The target is a putative hydrolase from Gordonia.

Target sequence: MAMTTLDPHTALIVIDMQRGIALRDNLAPHPASEIIDRAGRLVDRFRTYGRLVVLVNVDAVPPGRTDRNAGAVRPRLSEESTEFIDEFAPEPTDLVVTKHSRSAFAGTGLADDLRSRGITQVVVVGIASGAGVESTARDAHEAGFNVTLPTDAMTDSIGERHAHSVREVFPEIAETGSTADLLELLDAAAQ

Starting binder: SAAIALAQIYFAVGQGEARTERDVEDLIDWLERLYENGEITEEEFEEFYTFLLQTLNHMPRRR

Predicted starting complex, target first:
């Protein structure tokens, strides 16, 4: 098991489980239903044990020009597309973050908010492994958080992008493992 | 719903999921069907159509 430690003050960051993203049928390696189930179990367990849940949605993409995007001008996303899916409806104890790019830390004040709460470790799950999840995990590592990634609680629209992140990126910035392993750590810490 | 379809088109391009000219052309075809079926407004169609055409014209061509 590569996950070794659950810090006393851990936050769960759930990336983009929203209507415009999570209701797709072409996700790989894990279908949306598996991610909804696994991330949902983690959310329930964090809430039960009084650990912070951060629900993240996104309303934009970075404006910069790439090989696949001409740059800054883009259409407006509807409010419906940014709504959390019912399985991840916010509760009063949750922190809700709307991001405008890939990383949940970029321009949101999240790092300072987590530090003010005494958080030292973040767990990152959701969609997409090689995009919002990876960018968020990289920023969390750079901000000094211990990062933990249950790789079966994340997925991508591009399966080889997920595979690359798990193989080549995540070991350098995080501890990785399964949802089941993390649930065991959570339960053990509560005893 | 049509709002969810538009979001899928938006993120397909914005997150790099549309990898080829054909992928973008398929998105344009989908957008056209949404408009023809009365599911989106003329303003929505024009916004997304401009976005997809700019993307298509910008992409590196296969050699």
């Amino acid at each position: 098991m590569a996950m070794t430690t659950l810090d006393p003050h851990t936050a769960l960051i759930v990336i983009d489980m929203q209507r415009g993203i999570a209701l797709r049928d072409n996700l790989a390696p894990h279908p949306a239903s598996e991610i909804i189930d696994r991330a949902g179990r983690l959310v329930d367990r964090f809430r039960t044990y009084g650990r912070l849940v951060v629900l993240v949605n996104v309303d934009a993409v970075p404006p910069g020009r790439t090989d696949r995007n001409a740059g800054a001008v883009r259409p407006r996303l509807s409010e419906e597309s940014t709504e959390f899916i019912d399985e991840f409806a916010p509760e009063p104890t949750d922190l809700v973050v709307t991001k405008h790019s890939r990383s949940a830390f970029a321009g949101t004040g999240l790092a300072d908010d987590l530090r003010s709460r005494g958080i030292t470790q973040v767990v990152v799950v959701g969609i997409a492994s090689g995009a919002g999840v990876e960018s968020t995990a990289r920023d969390a590592h750079e901000a000094g958080f211990n990062v933990t990634l249950p790789t079966d609680a994340m997925t991508d629209s591009i399966g080889e992008r997920h595979a690359h992140s798990v193989r080549e990126v995540f070991p350098e910035i995080a501890e990785t493992g399964s949802t089941a392993d993390l649930l065991e750590l959570l339960d053990a810490a509560a005893q | 719903s049509a709002a969810i379809a538009l979001a899928q088109i938006y993120f397909a391009v914005g997150q790099g999921e549309a990898r080829t000219e054909r992928d973008v052309e398929d998105l344009i075809d989908w957008l056209e069907r949404l408009y023809e079926n009365g599911e989106i407004t003329e303003e929505e169609f024009e916004e997304f159509y401009t976005f997809l055409l700019q993307t298509l014209n910008h992409m590196p061509r296969r050699r």

All structures and binding changes here are computed predictions, not measurements.

## Candidate 1: T55I

The model predicts that T55I strengthens the interface with the target. In the binder's third helix, T55 only grazes target R68, whereas isoleucine rests against target N69 and A72. Binder F51 and Q54 also reach A72, although binder H58 loses several contacts. Replacing a hydroxyl with a larger hydrocarbon branch probably fills the space beside this target loop better. T55I becomes the running best.

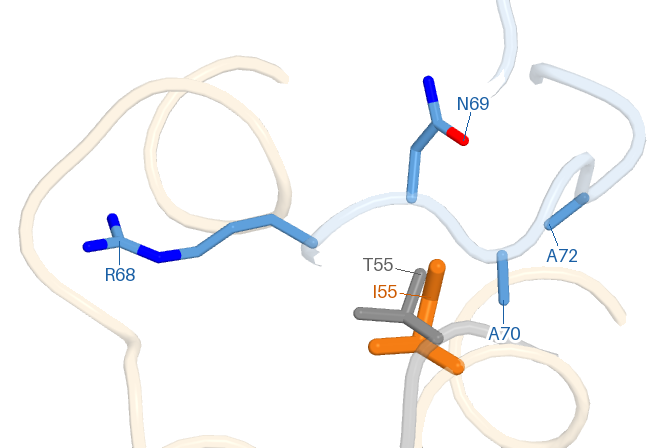
T55I beside target R68, N69, A70 and A72, with the old side chain gray, the new one orange and target residues blue. In every panel, a dashed line is a polar contact in that particular model; the text counts only contacts that most of the models share.

## Candidate 2: F48L+F51L

The F48L+F51L mutant looks like a large step backward in predicted binding. Both phenylalanines, in the third helix, lie against target P75, and F51 also touches target A72 and R74. L48 makes no lasting contact, and L51 keeps only A72. Aromatic rings stack well on proline, so uncovering P75 is a plausible cause, though neither mutation is tested alone.

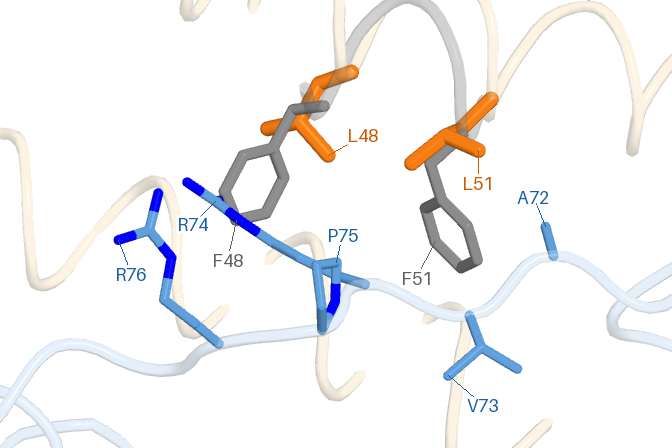
F48L and F51L near target A72, R74 and P75.

## Candidate 3: A7G+F11L+F48L

Next to the running best, A7G+F11L+F48L is predicted to bind far worse. In the first helix, A7 normally meets target G20, and F11 occupies a hydrophobic patch formed by target I21, V58, V61 and L77. The mutant cannot be placed reliably, so its contacts are unknown. All three side chains shrink, and glycine may also loosen the helix.

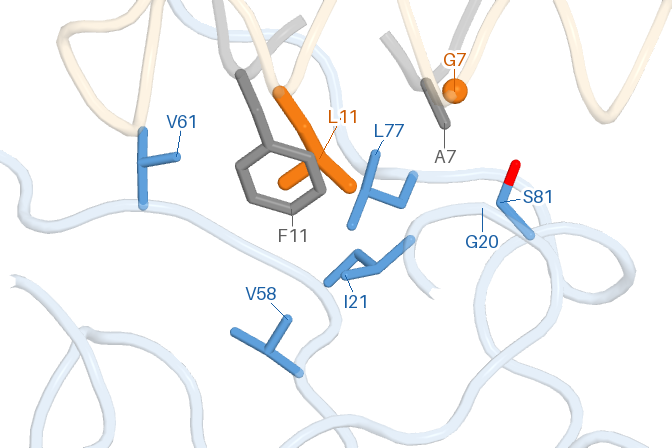
A7G and F11L near target G20, I21, V58, V61 and L77.

## Candidate 4: F11M+R19K

With F11M+R19K, predicted binding suffers badly. Methionine reaches only I21 of the target's hydrophobic patch. In the loop after the binder's first helix, lysine keeps the positive charge of R19 but scarcely reaches target R68. The poorly filled patch is the likelier cause, since a slender, flexible chain covers less surface than a ring, but the effects are not separated.

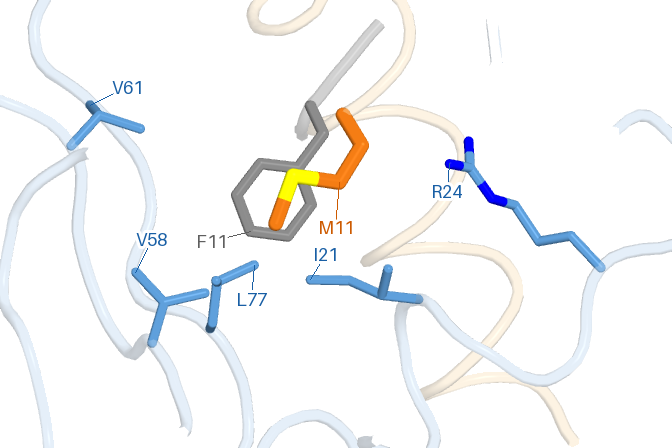
F11M with target I21, V58, V61 and L77.

## Candidate 5: I4W+Y10E+G14Y

For I4W+Y10E+G14Y, all in the first helix, the computed verdict is strongly unfavorable. W4 only brushes target R19 and L23. Y10 spans target A60, V61, P75 and L77, of which glutamate retains just L77. Y14 gains contact with target V61 and R102, but binder F11 loses target V58 and V61. Losing the ring at 10 and displacing F11 may both contribute.

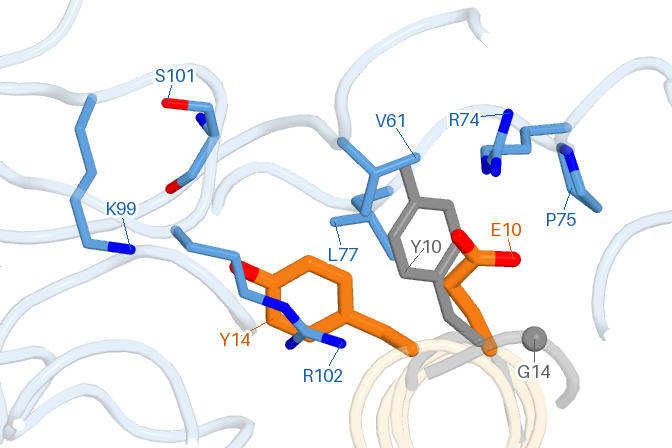
Y10E and G14Y near target V61, P75, L77 and R102.

## Candidate 6: Q8N+G14A+Q15Y

The model predicts that Q8N+G14A+Q15Y leaves the interface about as strong as before. Along the first helix, N8 hydrogen-bonds to target R24, and A14 forms a backbone hydrogen bond with target R102. Y15 trades glutamine's contacts with target V61 and R102 for A131. Binder F11 and I55 each give up some contact, so gains and losses may cancel. The running best remains T55I.

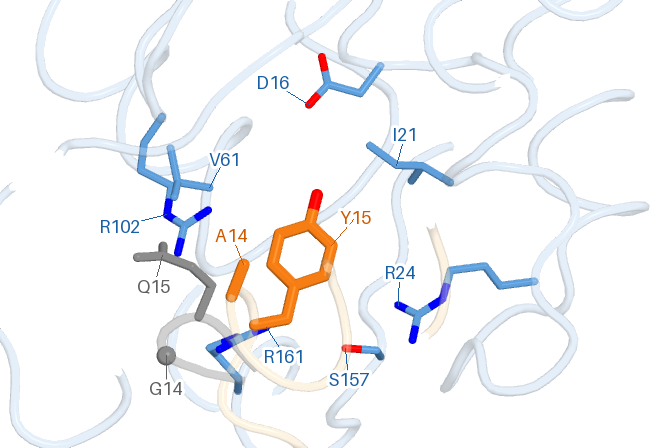
G14A and Q15Y near target V61, R102 and R161.

## Candidate 7: Q8N

Alone, Q8N looks like a step backward in predicted binding. The shorter amide stays against target R24 and adds a hydrogen bond to it, while binder Q15 loses target V61. These small shifts do not readily explain the decline, and they show that an extra hydrogen bond need not improve a design.

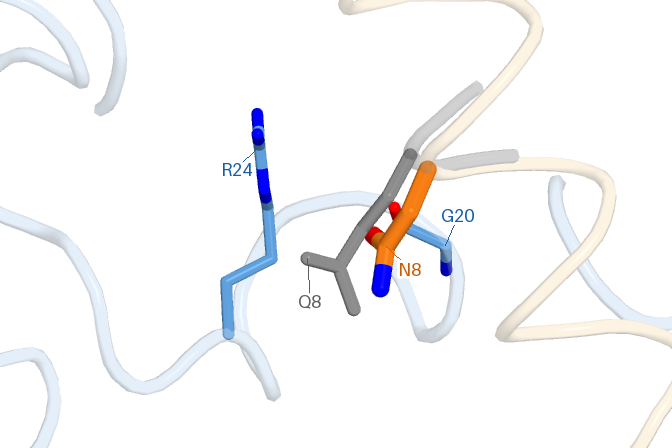
Q8N beside target G20 and R24.

## Candidate 8: Q8W+F11I+H58F

Compared with the running best, Q8W+F11I+H58F is expected to bind far worse. The mutations alter the side chains facing target R24, the hydrophobic patch and target A70, respectively, and no dependable bound arrangement emerges. The cause is unresolved, but this is another poor result for a design without an aromatic ring at binder position 11.

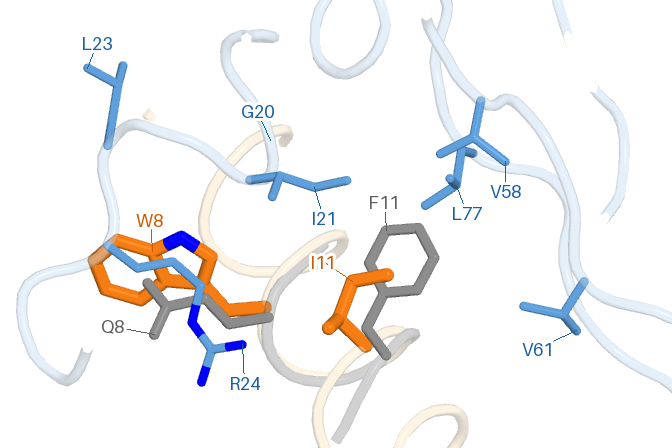
Q8W and F11I near target I21, R24, V58, V61 and L77.

## Candidate 9: Q15F

With Q15F, predicted binding suffers. At the end of the first helix, phenylalanine keeps the backbone hydrogen bond with target R161 but exchanges contact with target V61 and R102 for I21. In this setting, the ring may gain too little to replace what glutamine provides. The mutation is not kept here.

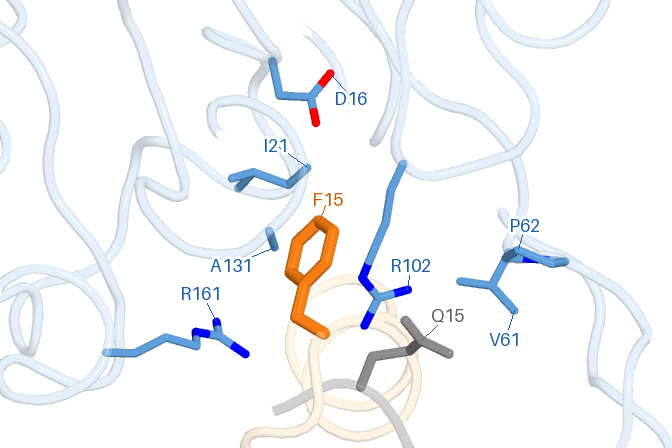
Q15F among target I21, V61, R102 and R161.

## Candidate 10: Q8N+F11W+G14E

The prediction for Q8N+F11W+G14E is favorable. Tryptophan covers the same target I21, V58, V61 and L77 with a larger ring system. Where G14 hardly touches the target, glutamate lies against V61, forms a salt bridge with R74 and makes a backbone hydrogen bond with R102. N8 only skims target G20 and R24.

Since Q8N alone fares worse, fuller packing at 11 and charge pairing at 14 are the likelier sources of the gain, though neither is isolated. All three mutations join T55I in the running best.

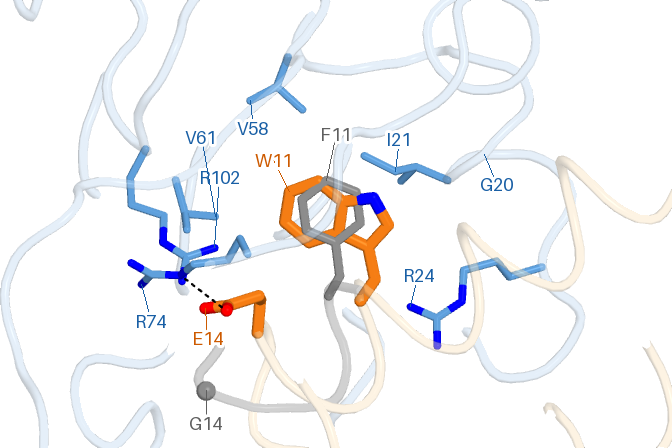
F11W and G14E with target I21, V58, V61, R74 and R102.

## Candidate 11: I4F+F48L+H58Y

The model predicts that I4F+F48L+H58Y weakens the interface. Position 4 shifts from target R19 and E80 to L23 and R24. L48 still touches target P75, and Y58 adds target D67 to its A70 contact, but binder Q54 loses its hydrogen bond to the backbone of target V73. Bulk at 4 or reduced size at 48 could be responsible.

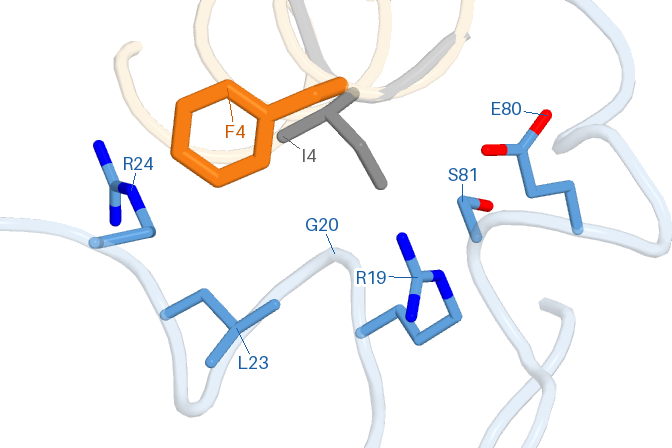
I4F near target R19, L23, R24 and E80.

## Candidate 12: H58N

The H58N mutant looks like a wash in predicted binding. Late in the third helix, asparagine touches target A70 just as histidine does. That contact apparently needs no ring, and the running best keeps H58.

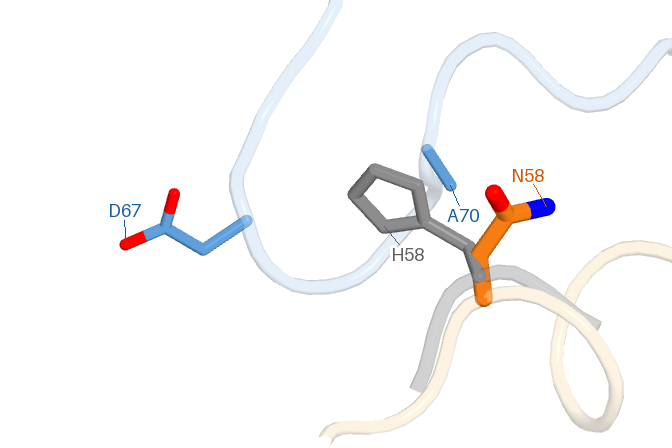
H58N beside target D67 and A70.

## Candidate 13: A3K

Next to the running best, A3K is predicted to bind about equally well. Near the binder's N-terminus, lysine keeps alanine's contact with target E80 and also reaches S78. No salt bridge appears despite the opposite charges, perhaps because a flexible lysine at the interface edge stays solvated. A3 is retained.

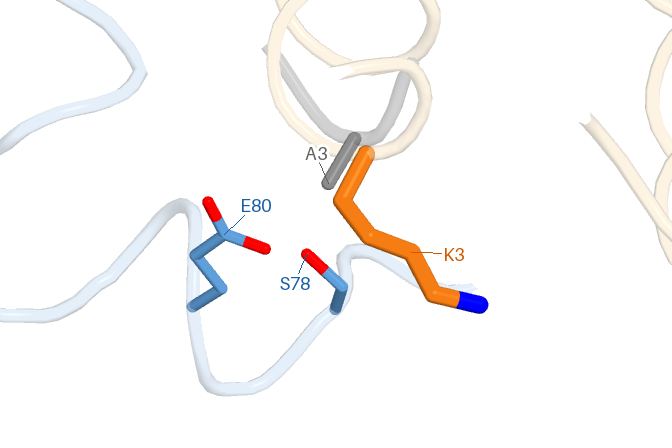
A3K beside target S78 and E80.

## Candidate 14: Q15F+P60K

With Q15F+P60K, predicted binding improves. F15 gives up glutamine's side-chain hydrogen bond to target R161, keeps the backbone one, and nestles against target I21, A128 and A131. Neither proline nor lysine at 60 holds a lasting target contact, yet nearby binder H58 gains target R68 and N69, and binder R62 forms a salt bridge with target D67.

Removing proline may let the end of the third helix settle against this target loop. Q15F alone fares worse in candidate 9, so its value here may depend on W11 and E14, or P60K may supply the gain. Both mutations enter the running best.

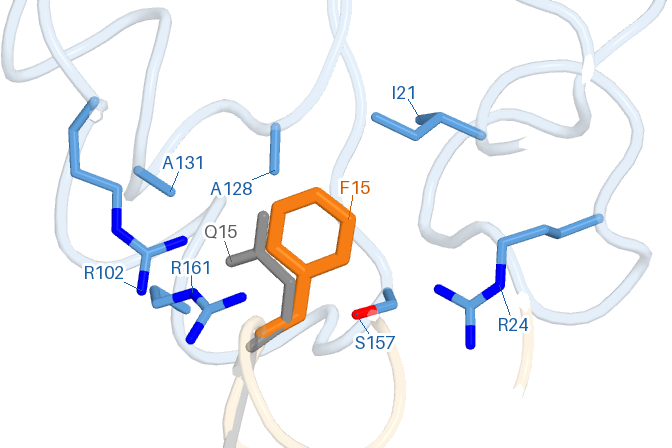
Q15F with target I21, A128, A131 and R161.

## Candidate 15: Y10D+E17M

For Y10D+E17M, the computed verdict is strongly unfavorable. Aspartate forms a salt bridge with target R74 but loses tyrosine's contact with P75. In the binder's loop, methionine still touches target S157 but forfeits E17's salt bridge with target R24 and hydrogen bonds with N26 and S157. Binder E14 also loses its salt bridge with target R102. The new charge pair seems a poor exchange for the ring and this polar network.

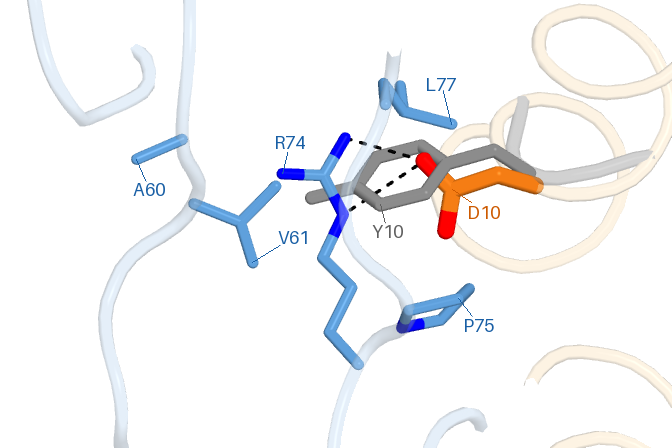
Y10D near target R74, P75 and L77.

## Candidate 16: A12F

The model predicts that A12F leaves the interface essentially intact. Alanine and phenylalanine alike only graze target R24 from the first helix. The ring probably points away from any useful surface, and A12 stays.

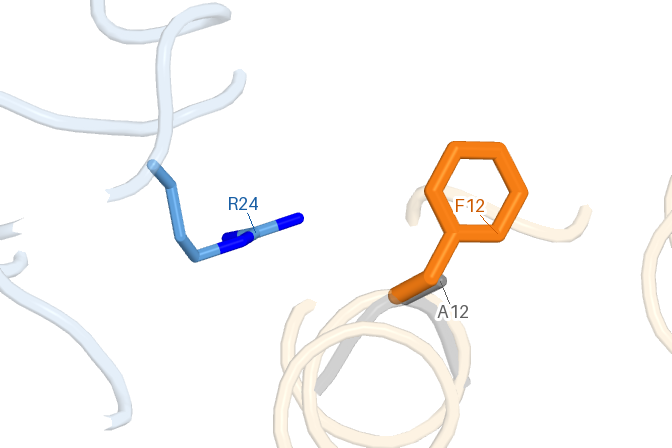
A12F beside target R24.

## Candidate 17: E17T+F48Y+F51M

The E17T+F48Y+F51M mutant looks like a step backward in predicted binding. Y48 and M51 preserve the phenylalanines' contacts around target P75. T17, short and uncharged, loses target R24 and N26 and only brushes S157. As in candidate 15, the loss of E17's polar network is a likely contributor, though the accompanying mutations prevent a firm assignment.

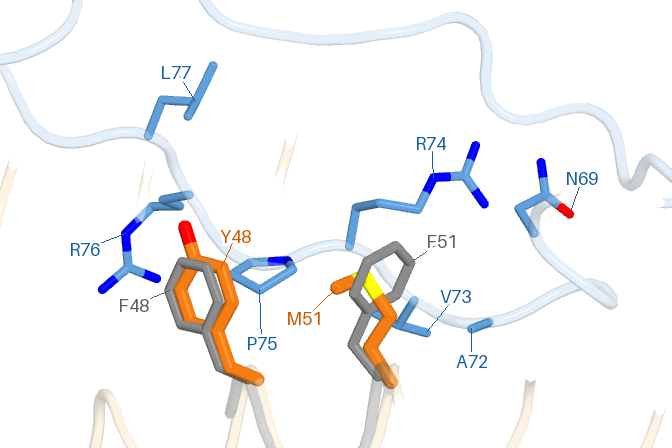
F48Y and F51M near target A72, R74 and P75.

## The final design

The best design overall is candidate 14, carrying Q8N+F11W+G14E+Q15F+T55I+P60K. It is predicted to bind far better than the starting binder, and its interface is modelled with confidence.

Final binder: SAAIALANIYWAVEFGEARTERDVEDLIDWLERLYENGEITEEEFEEFYTFLLQILNHMKRRR

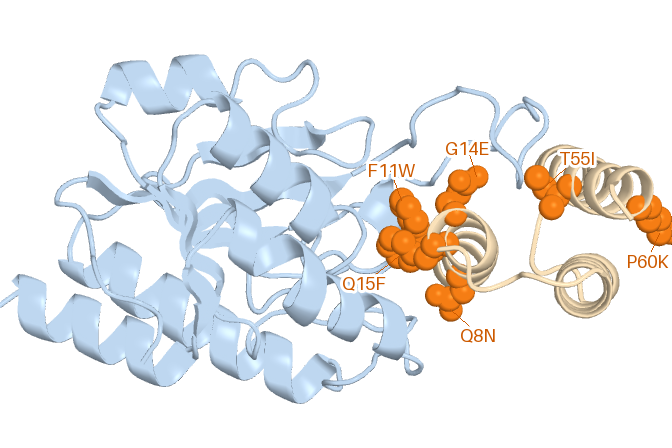
The whole final complex, with the target pale blue, the binder pale orange and side chains that differ from the start as orange spheres.

## What this target wants

The predictions favor an aromatic core surrounded by acidic side chains that pair with the target's arginines. Binder position 11 suits a large ring, phenylalanine or tryptophan, against target I21, V58, V61 and L77. Binder Y10, F48 and F51 cover the target loop around P75, and I55 suits the surface at N69. F15 reaches target I21, A128 and A131, but is favored only in combination with other mutations.

Around this core, binder E14 pairs with target R74 and R102, and binder E17 with target R24, N26 and S157. Binder E43 and E47 pair with target R76, though neither is varied. Binder R62 meets target D67 once Q15F+P60K is in place.

The predictions argue against nonaromatic residues at binder position 11, acids at 10, leucine at 48, large rings at 4 and loss of the glutamate at 17, although all of this evidence comes from combined mutations. Q8N is unfavorable alone despite being carried forward. A3K, A12F and H58N are tolerated but offer no predicted gain.